# Substitutions in a minibinder and their predicted effects

The target is a dinitrogenase iron-molybdenum cofactor biosynthesis domain-containing protein from the TACK group.

Target sequence: MVRICVPTMGWGGLDEEVSEHFGRAPTFTLVELETGEVKVVPNTGRHMGGGPLPAEVLKDWKVNVLICSGIGPRAANLLKASGVEVYCGNSRTVREAIEDFKAGRLLRFQGERSTCPEHRGL

Starting minibinder: QNPEEEFIKNVDPEEFREKFKDYLKYFDSPDGPDDEPPGSESAKRSKRAYKEMYARVERLLEKRAKQQ

All structures and effects described here come from comparing computed predictions, and none is measured.

## 1. V57S

Binder Val57, in helix 3, only grazes target Trp11. Replacing it with serine is predicted to be neutral, so the starting design remains the best so far. Serine is just as marginal a neighbor of the ring, which suggests that the valine contributes little in this design.

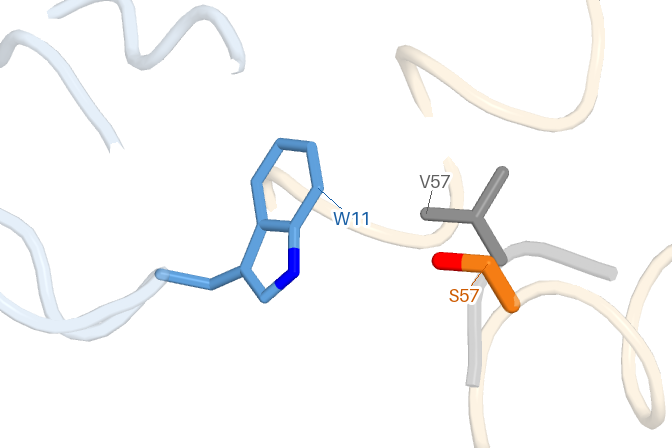
V57S beside target Trp11, with the old side chain in gray, the new one in orange and the target in blue. In every panel, a dashed line is a polar contact in that particular model; only those that persist from model to model count as bonds in the text.

## 2. S46L

Binder Ser46, in helix 3, rests against target Arg24. The leucine variant comes out behind in the prediction and is dropped. Leucine contacts target Met9 and Pro26 instead, the binder shifts, and its Phe7 and Phe16 lose target Trp11 and Pro42, respectively. The larger side chain probably fits only at the expense of packing elsewhere.

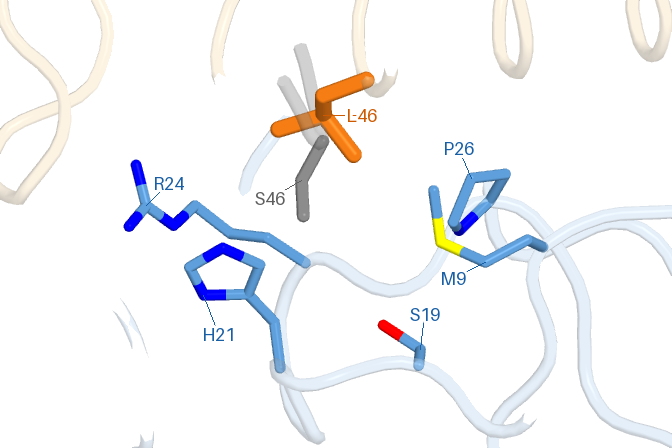
S46L with target Met9, His21, Arg24 and Pro26.

## 3. P3V

In helix 1, binder Pro3 lies against target Val40. Valine here scores level with the starting design, and proline stays. The new side chain keeps that contact and also reaches target Trp11 and Val38, but the wider hydrophobic footprint brings no evident gain.

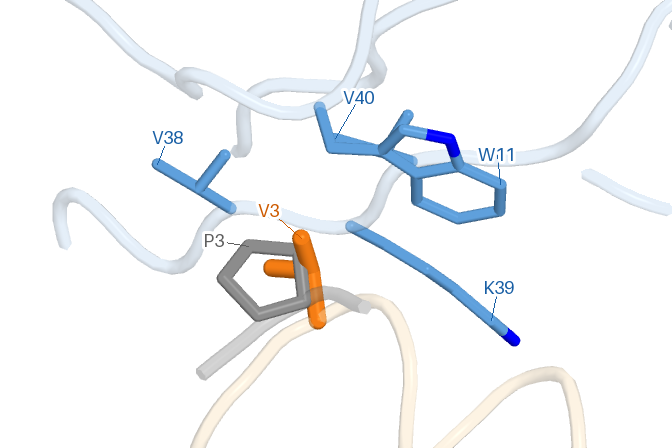
P3V with target Trp11, Val38, Lys39 and Val40.

## 4. S46Y

Binder Ser46, the small neighbor of target Arg24, now becomes tyrosine. The substitution is computed to be unfavorable. The ring touches target Met9, His21, Arg24 and Pro26, and the residue hydrogen bonds to target Ser19 and the backbone of Glu20 and His21. However, the binder moves, breaking the hydrogen bonds from its Tyr23 to target Gly23 and from its Phe27 backbone to target Arg24. As with leucine, making room seems to cost more than the new contacts return.

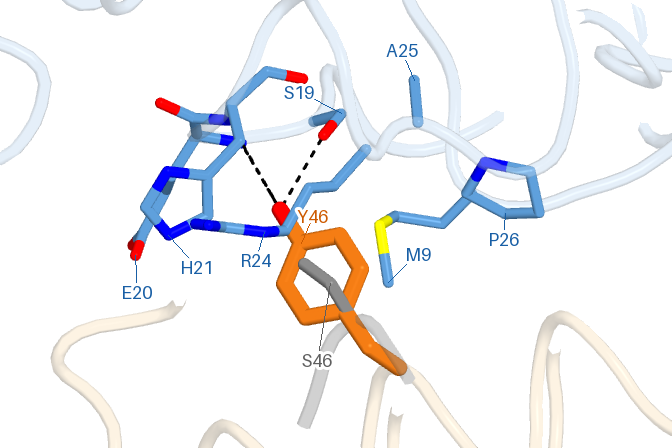
S46Y with target Met9, Ser19, Glu20, His21, Arg24 and Pro26.

## 5. P3L

Leucine replaces binder Pro3 at its contact with target Val40. By the model, this variant is about as likely to bind as the starting design, and it is not kept. Leucine touches target Val38 and Val40, while binder Asp34 gains contact with target His21. Position 3 appears indifferent among the nonpolar side chains tried.

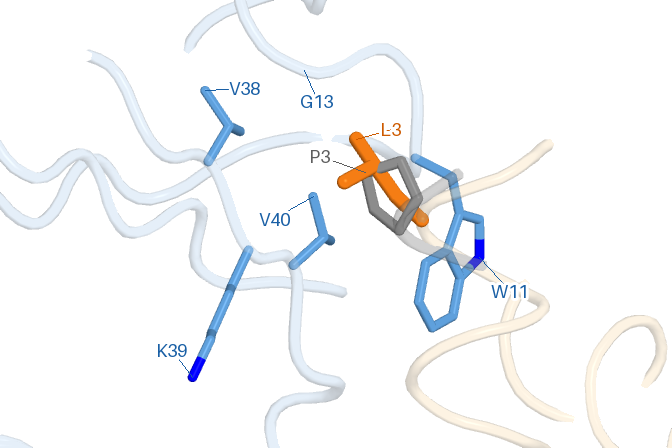
P3L with target Trp11, Val38 and Val40.

## 6. Y50L

Binder Tyr50, in helix 3, sits against target Pro26 and Asn43 and hydrogen bonds to the latter's backbone. Leucine is predicted to be neutral, so tyrosine remains. Leucine retains only the Pro26 contact, but binder Tyr23 now hydrogen bonds to target Asn43, and binder Ala49 meets target Pro26. These neighbors may compensate for the missing ring and hydroxyl.

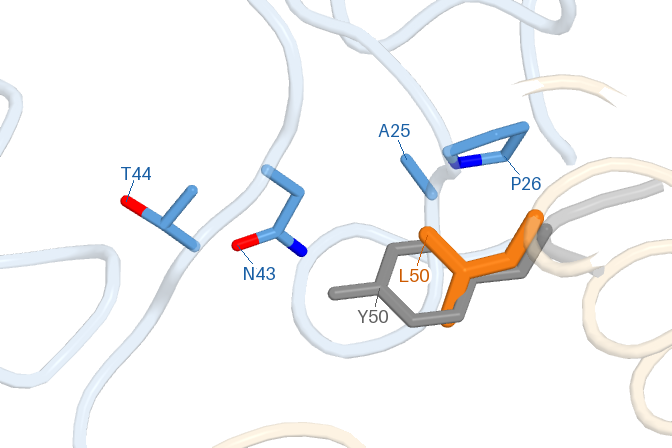
Y50L with target Ala25, Pro26, Asn43 and Thr44.

## 7. E36A

Glu36, in the binder's loop between helices 2 and 3, touches and hydrogen bonds to target His21, while its backbone bonds to target Arg24. Alanine is predicted to be beneficial, and this variant becomes the best design so far.

Alanine gives up those hydrogen bonds but stays against His21. Nearby, the backbone of binder Asp35 bonds to that histidine, binder Asp34 reaches target Gly72, and binder Tyr23 reaches target Pro54. Removing the long, charged side chain plausibly lets the loop settle more closely onto the target.

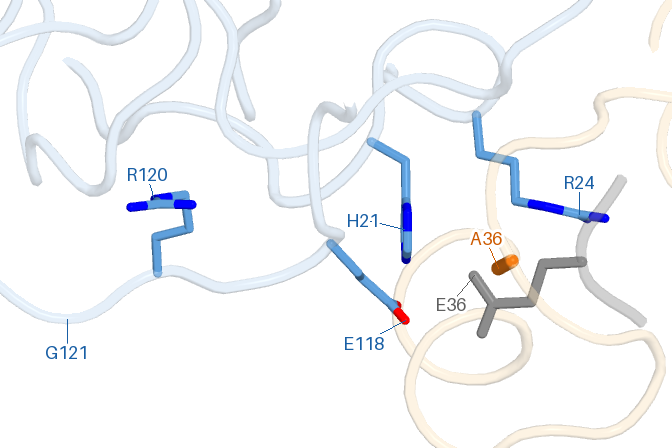
E36A with target His21, Arg24, Glu118 and Arg120.

## 8. E4A

Binder Glu4, in helix 1, leans on target Trp11. With alanine here, the variant scores above the best design so far, and E4A+E36A is carried forward. Alanine keeps the tryptophan contact, and binder Pro3 joins it. Farther away, binder Arg45 meets target Met9 and switches its salt bridge from target Glu20 to Glu17. A small, nonpolar, helix-favoring residue may suit the indole ring better than a carboxylate does.

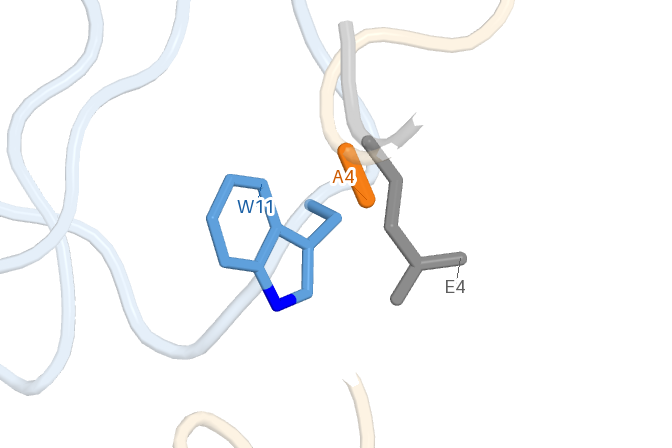
E4A beside target Trp11.

## 9. K19I

Binder Lys19, in helix 2, lies along target Thr44. Isoleucine is predicted to be strongly deleterious and is discarded. The model cannot place this variant reliably, so there are no new contacts to interpret. Lysine's flexibility or charge may matter, since it forms a salt bridge with target Glu56 in the starting design, although not in the best design so far.

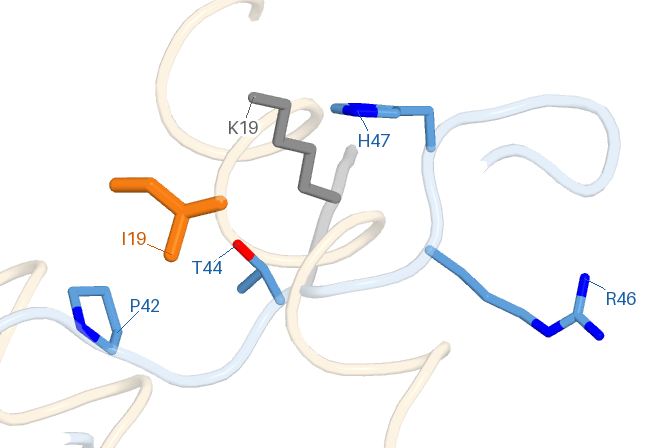
K19I laid onto the earlier design's pose, with target Pro42, Thr44, Arg46 and His47.

## 10. V57L

In the best design so far, binder Val57 makes full contact with target Trp11. The leucine variant is less likely to bind, by the model. Leucine reaches target Pro42 as well as Trp11, but binder Phe7, Phe16 and Lys19 lose target Trp11, Pro42 and Thr44, respectively. Given that the smaller serine is tolerated in the starting design, extra bulk probably crowds this shared patch.

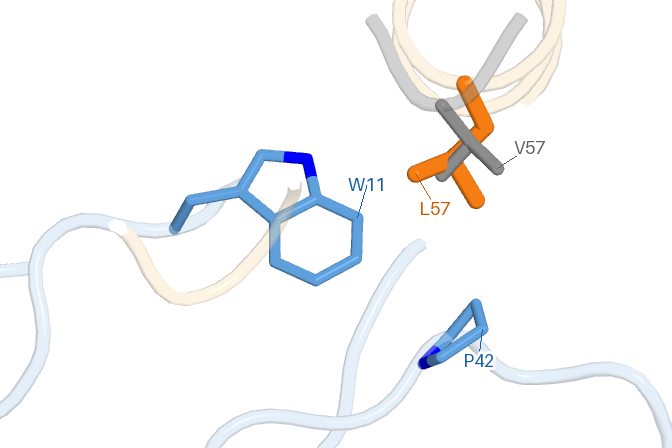
V57L with target Trp11 and Pro42.

## 11. K19T

Threonine takes the place of binder Lys19 next to target Thr44. This variant scores below the best design so far. The Thr44 contact survives, the backbone of binder Pro33 gains a hydrogen bond to target Arg24, and binder Arg56 leaves target Trp11. The local contacts do not explain the decline, though touching Thr44 is apparently not all that lysine provides.

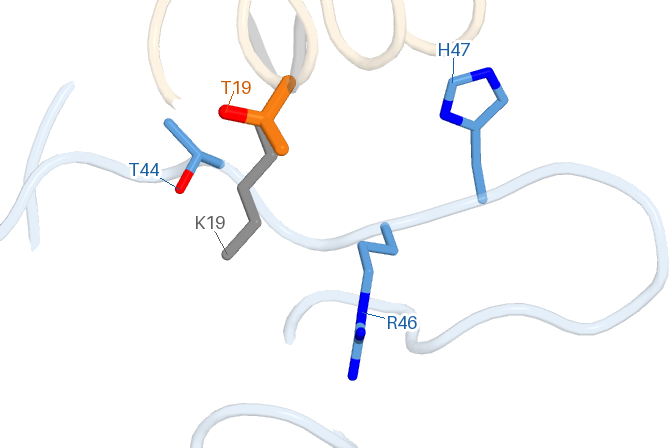
K19T with target Thr44, Arg46 and His47.

## 12. F27D

Binder Phe27, in helix 2, presses against target Arg24 and hydrogen bonds to it through the backbone. Aspartate is computed to be unfavorable. The backbone bond persists, but the packing disappears and no salt bridge replaces it. The binder also shifts, drawing its Tyr23 off target Asn43 and Thr44. At this position, an aromatic surface seems to serve the arginine better than an opposite charge.

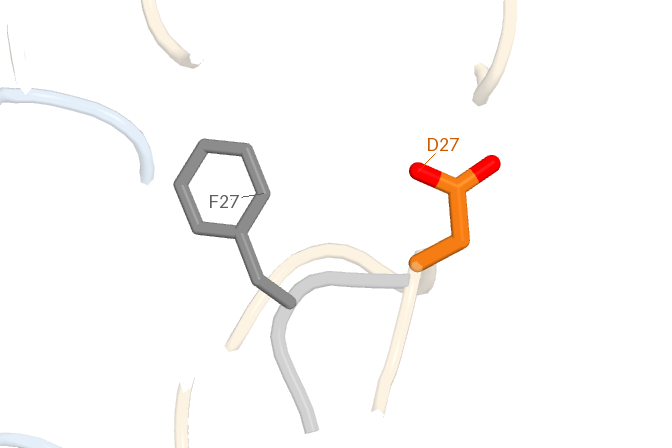
F27D with the old binder laid onto the new pose and no target residue close enough to be drawn.

## 13. K19L

Binder Lys19, the neighbor of target Thr44, is changed to leucine. The variant comes out far behind in the prediction, and its placement on the target is too uncertain to read. Leucine is comfortable in helices, so the beta branching of isoleucine and threonine cannot alone explain the pattern. The likelier common cause is loss of a long, positively charged side chain.

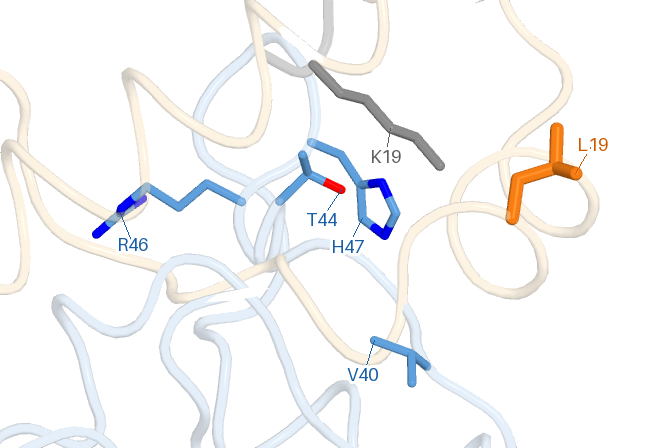
K19L laid onto the earlier design's pose, with target Val40, Thr44, Arg46 and His47.

## 14. S46D

Aspartate replaces binder Ser46 against target Arg24. The substitution is predicted to be deleterious. Aspartate keeps that contact and hydrogen bonds to target His21, but binder Asp35 loses its salt bridge to Arg24, and binder Ser42 loses its packing against His21. The added carboxylate may disturb this polar network. Every replacement tried here is larger than serine, which points to limited room.

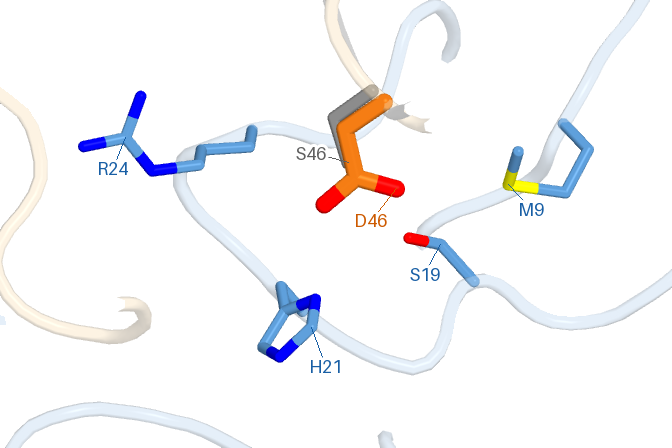
S46D with target Met9, Ser19, His21 and Arg24.

## 15. R45E

Binder Arg45, in helix 3, contacts target Met9 and forms a salt bridge with target Glu17. Reversing its charge makes the design less likely to bind, by the model. Glutamate merely brushes Met9, the salt bridge is gone, and binder Arg56 loses target Trp11. The shorter acidic side chain probably lacks both the reach and the charge this site favors.

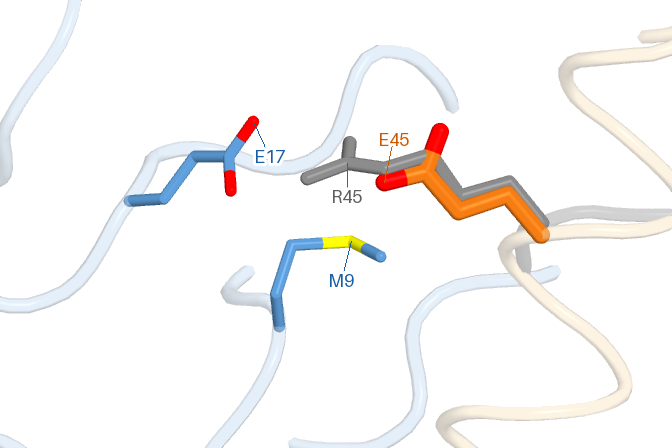
R45E with target Met9 and Glu17.

## 16. M53W

Binder Met53, in helix 3, nestles against target Trp11 and Pro42. Tryptophan is computed to be highly unfavorable. It keeps these partners and adds target Pro26 and Thr27. Elsewhere, however, target Arg24 loses its backbone hydrogen bond with binder Phe27 and its contact with binder Ala43, and binder Ala36 leaves target His21. A bulky, rigid ring may act as a wedge where flexible methionine can adapt.

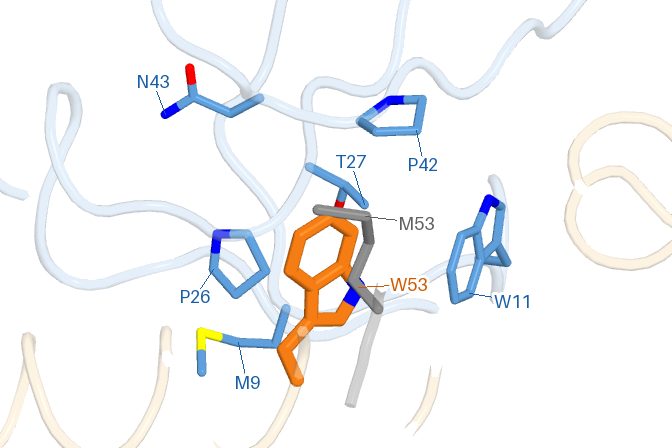
M53W with target Trp11, Pro26, Thr27 and Pro42.

## 17. A36G

Binder Ala36, in the loop, touches target His21. Glycine comes out about even in the prediction, so alanine is retained. Glycine loses the histidine contact but bonds to target Arg24 through its own backbone. Binder Asp34 gains a hydrogen bond to the backbone of target Ala75, while binder Asp35 leaves target Ile71. The earlier gain at position 36 thus probably owes more to removing glutamate than to alanine's methyl group.

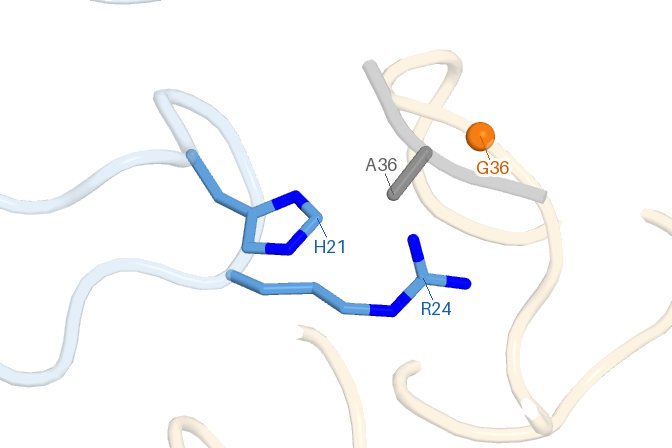
A36G with target His21 and Arg24.

## The final design and what the target favors

The best design overall is E4A+E36A, which scores far above the starting design and has a confidently predicted interface.

Final sequence: QNPAEEFIKNVDPEEFREKFKDYLKYFDSPDGPDDAPPGSESAKRSKRAYKEMYARVERLLEKRAKQQ

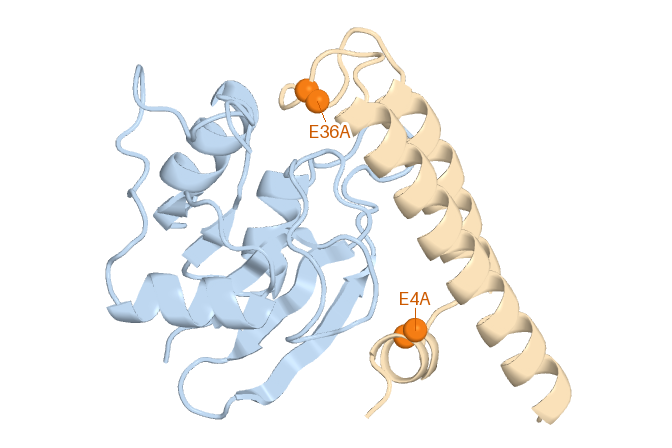
The final complex, with the target in pale blue, the binder in pale orange and the side chains that differ from the start as orange spheres.

Over target Trp11 and Pro42, the predictions favor a closely fitted nonpolar surface, supplied by binder Ala4, Phe7, Phe16, Met53 and Val57. Alanine is preferred to glutamate at position 4, whereas position 3 also accepts valine or leucine. Against target Pro26, either tyrosine or leucine serves at binder position 50.

Around the target loop from His21 to Arg24, they favor small residues at binder positions 36 and 46 and an aromatic ring at 27, with binder Tyr23 and Asp35 hydrogen bonding to the target backbone. Long, basic side chains are preferred at binder position 45, opposite target Glu17, and at 19, beside target Thr44, although the reason for the latter is less clear.

The changes to avoid, by these predictions, are added bulk at binder positions 46, 53 and 57, acidic residues at 27, 45 and 46, and replacement of Lys19, especially by a branched hydrophobic residue. Extra contacts at one position tend not to pay when they displace established ones elsewhere.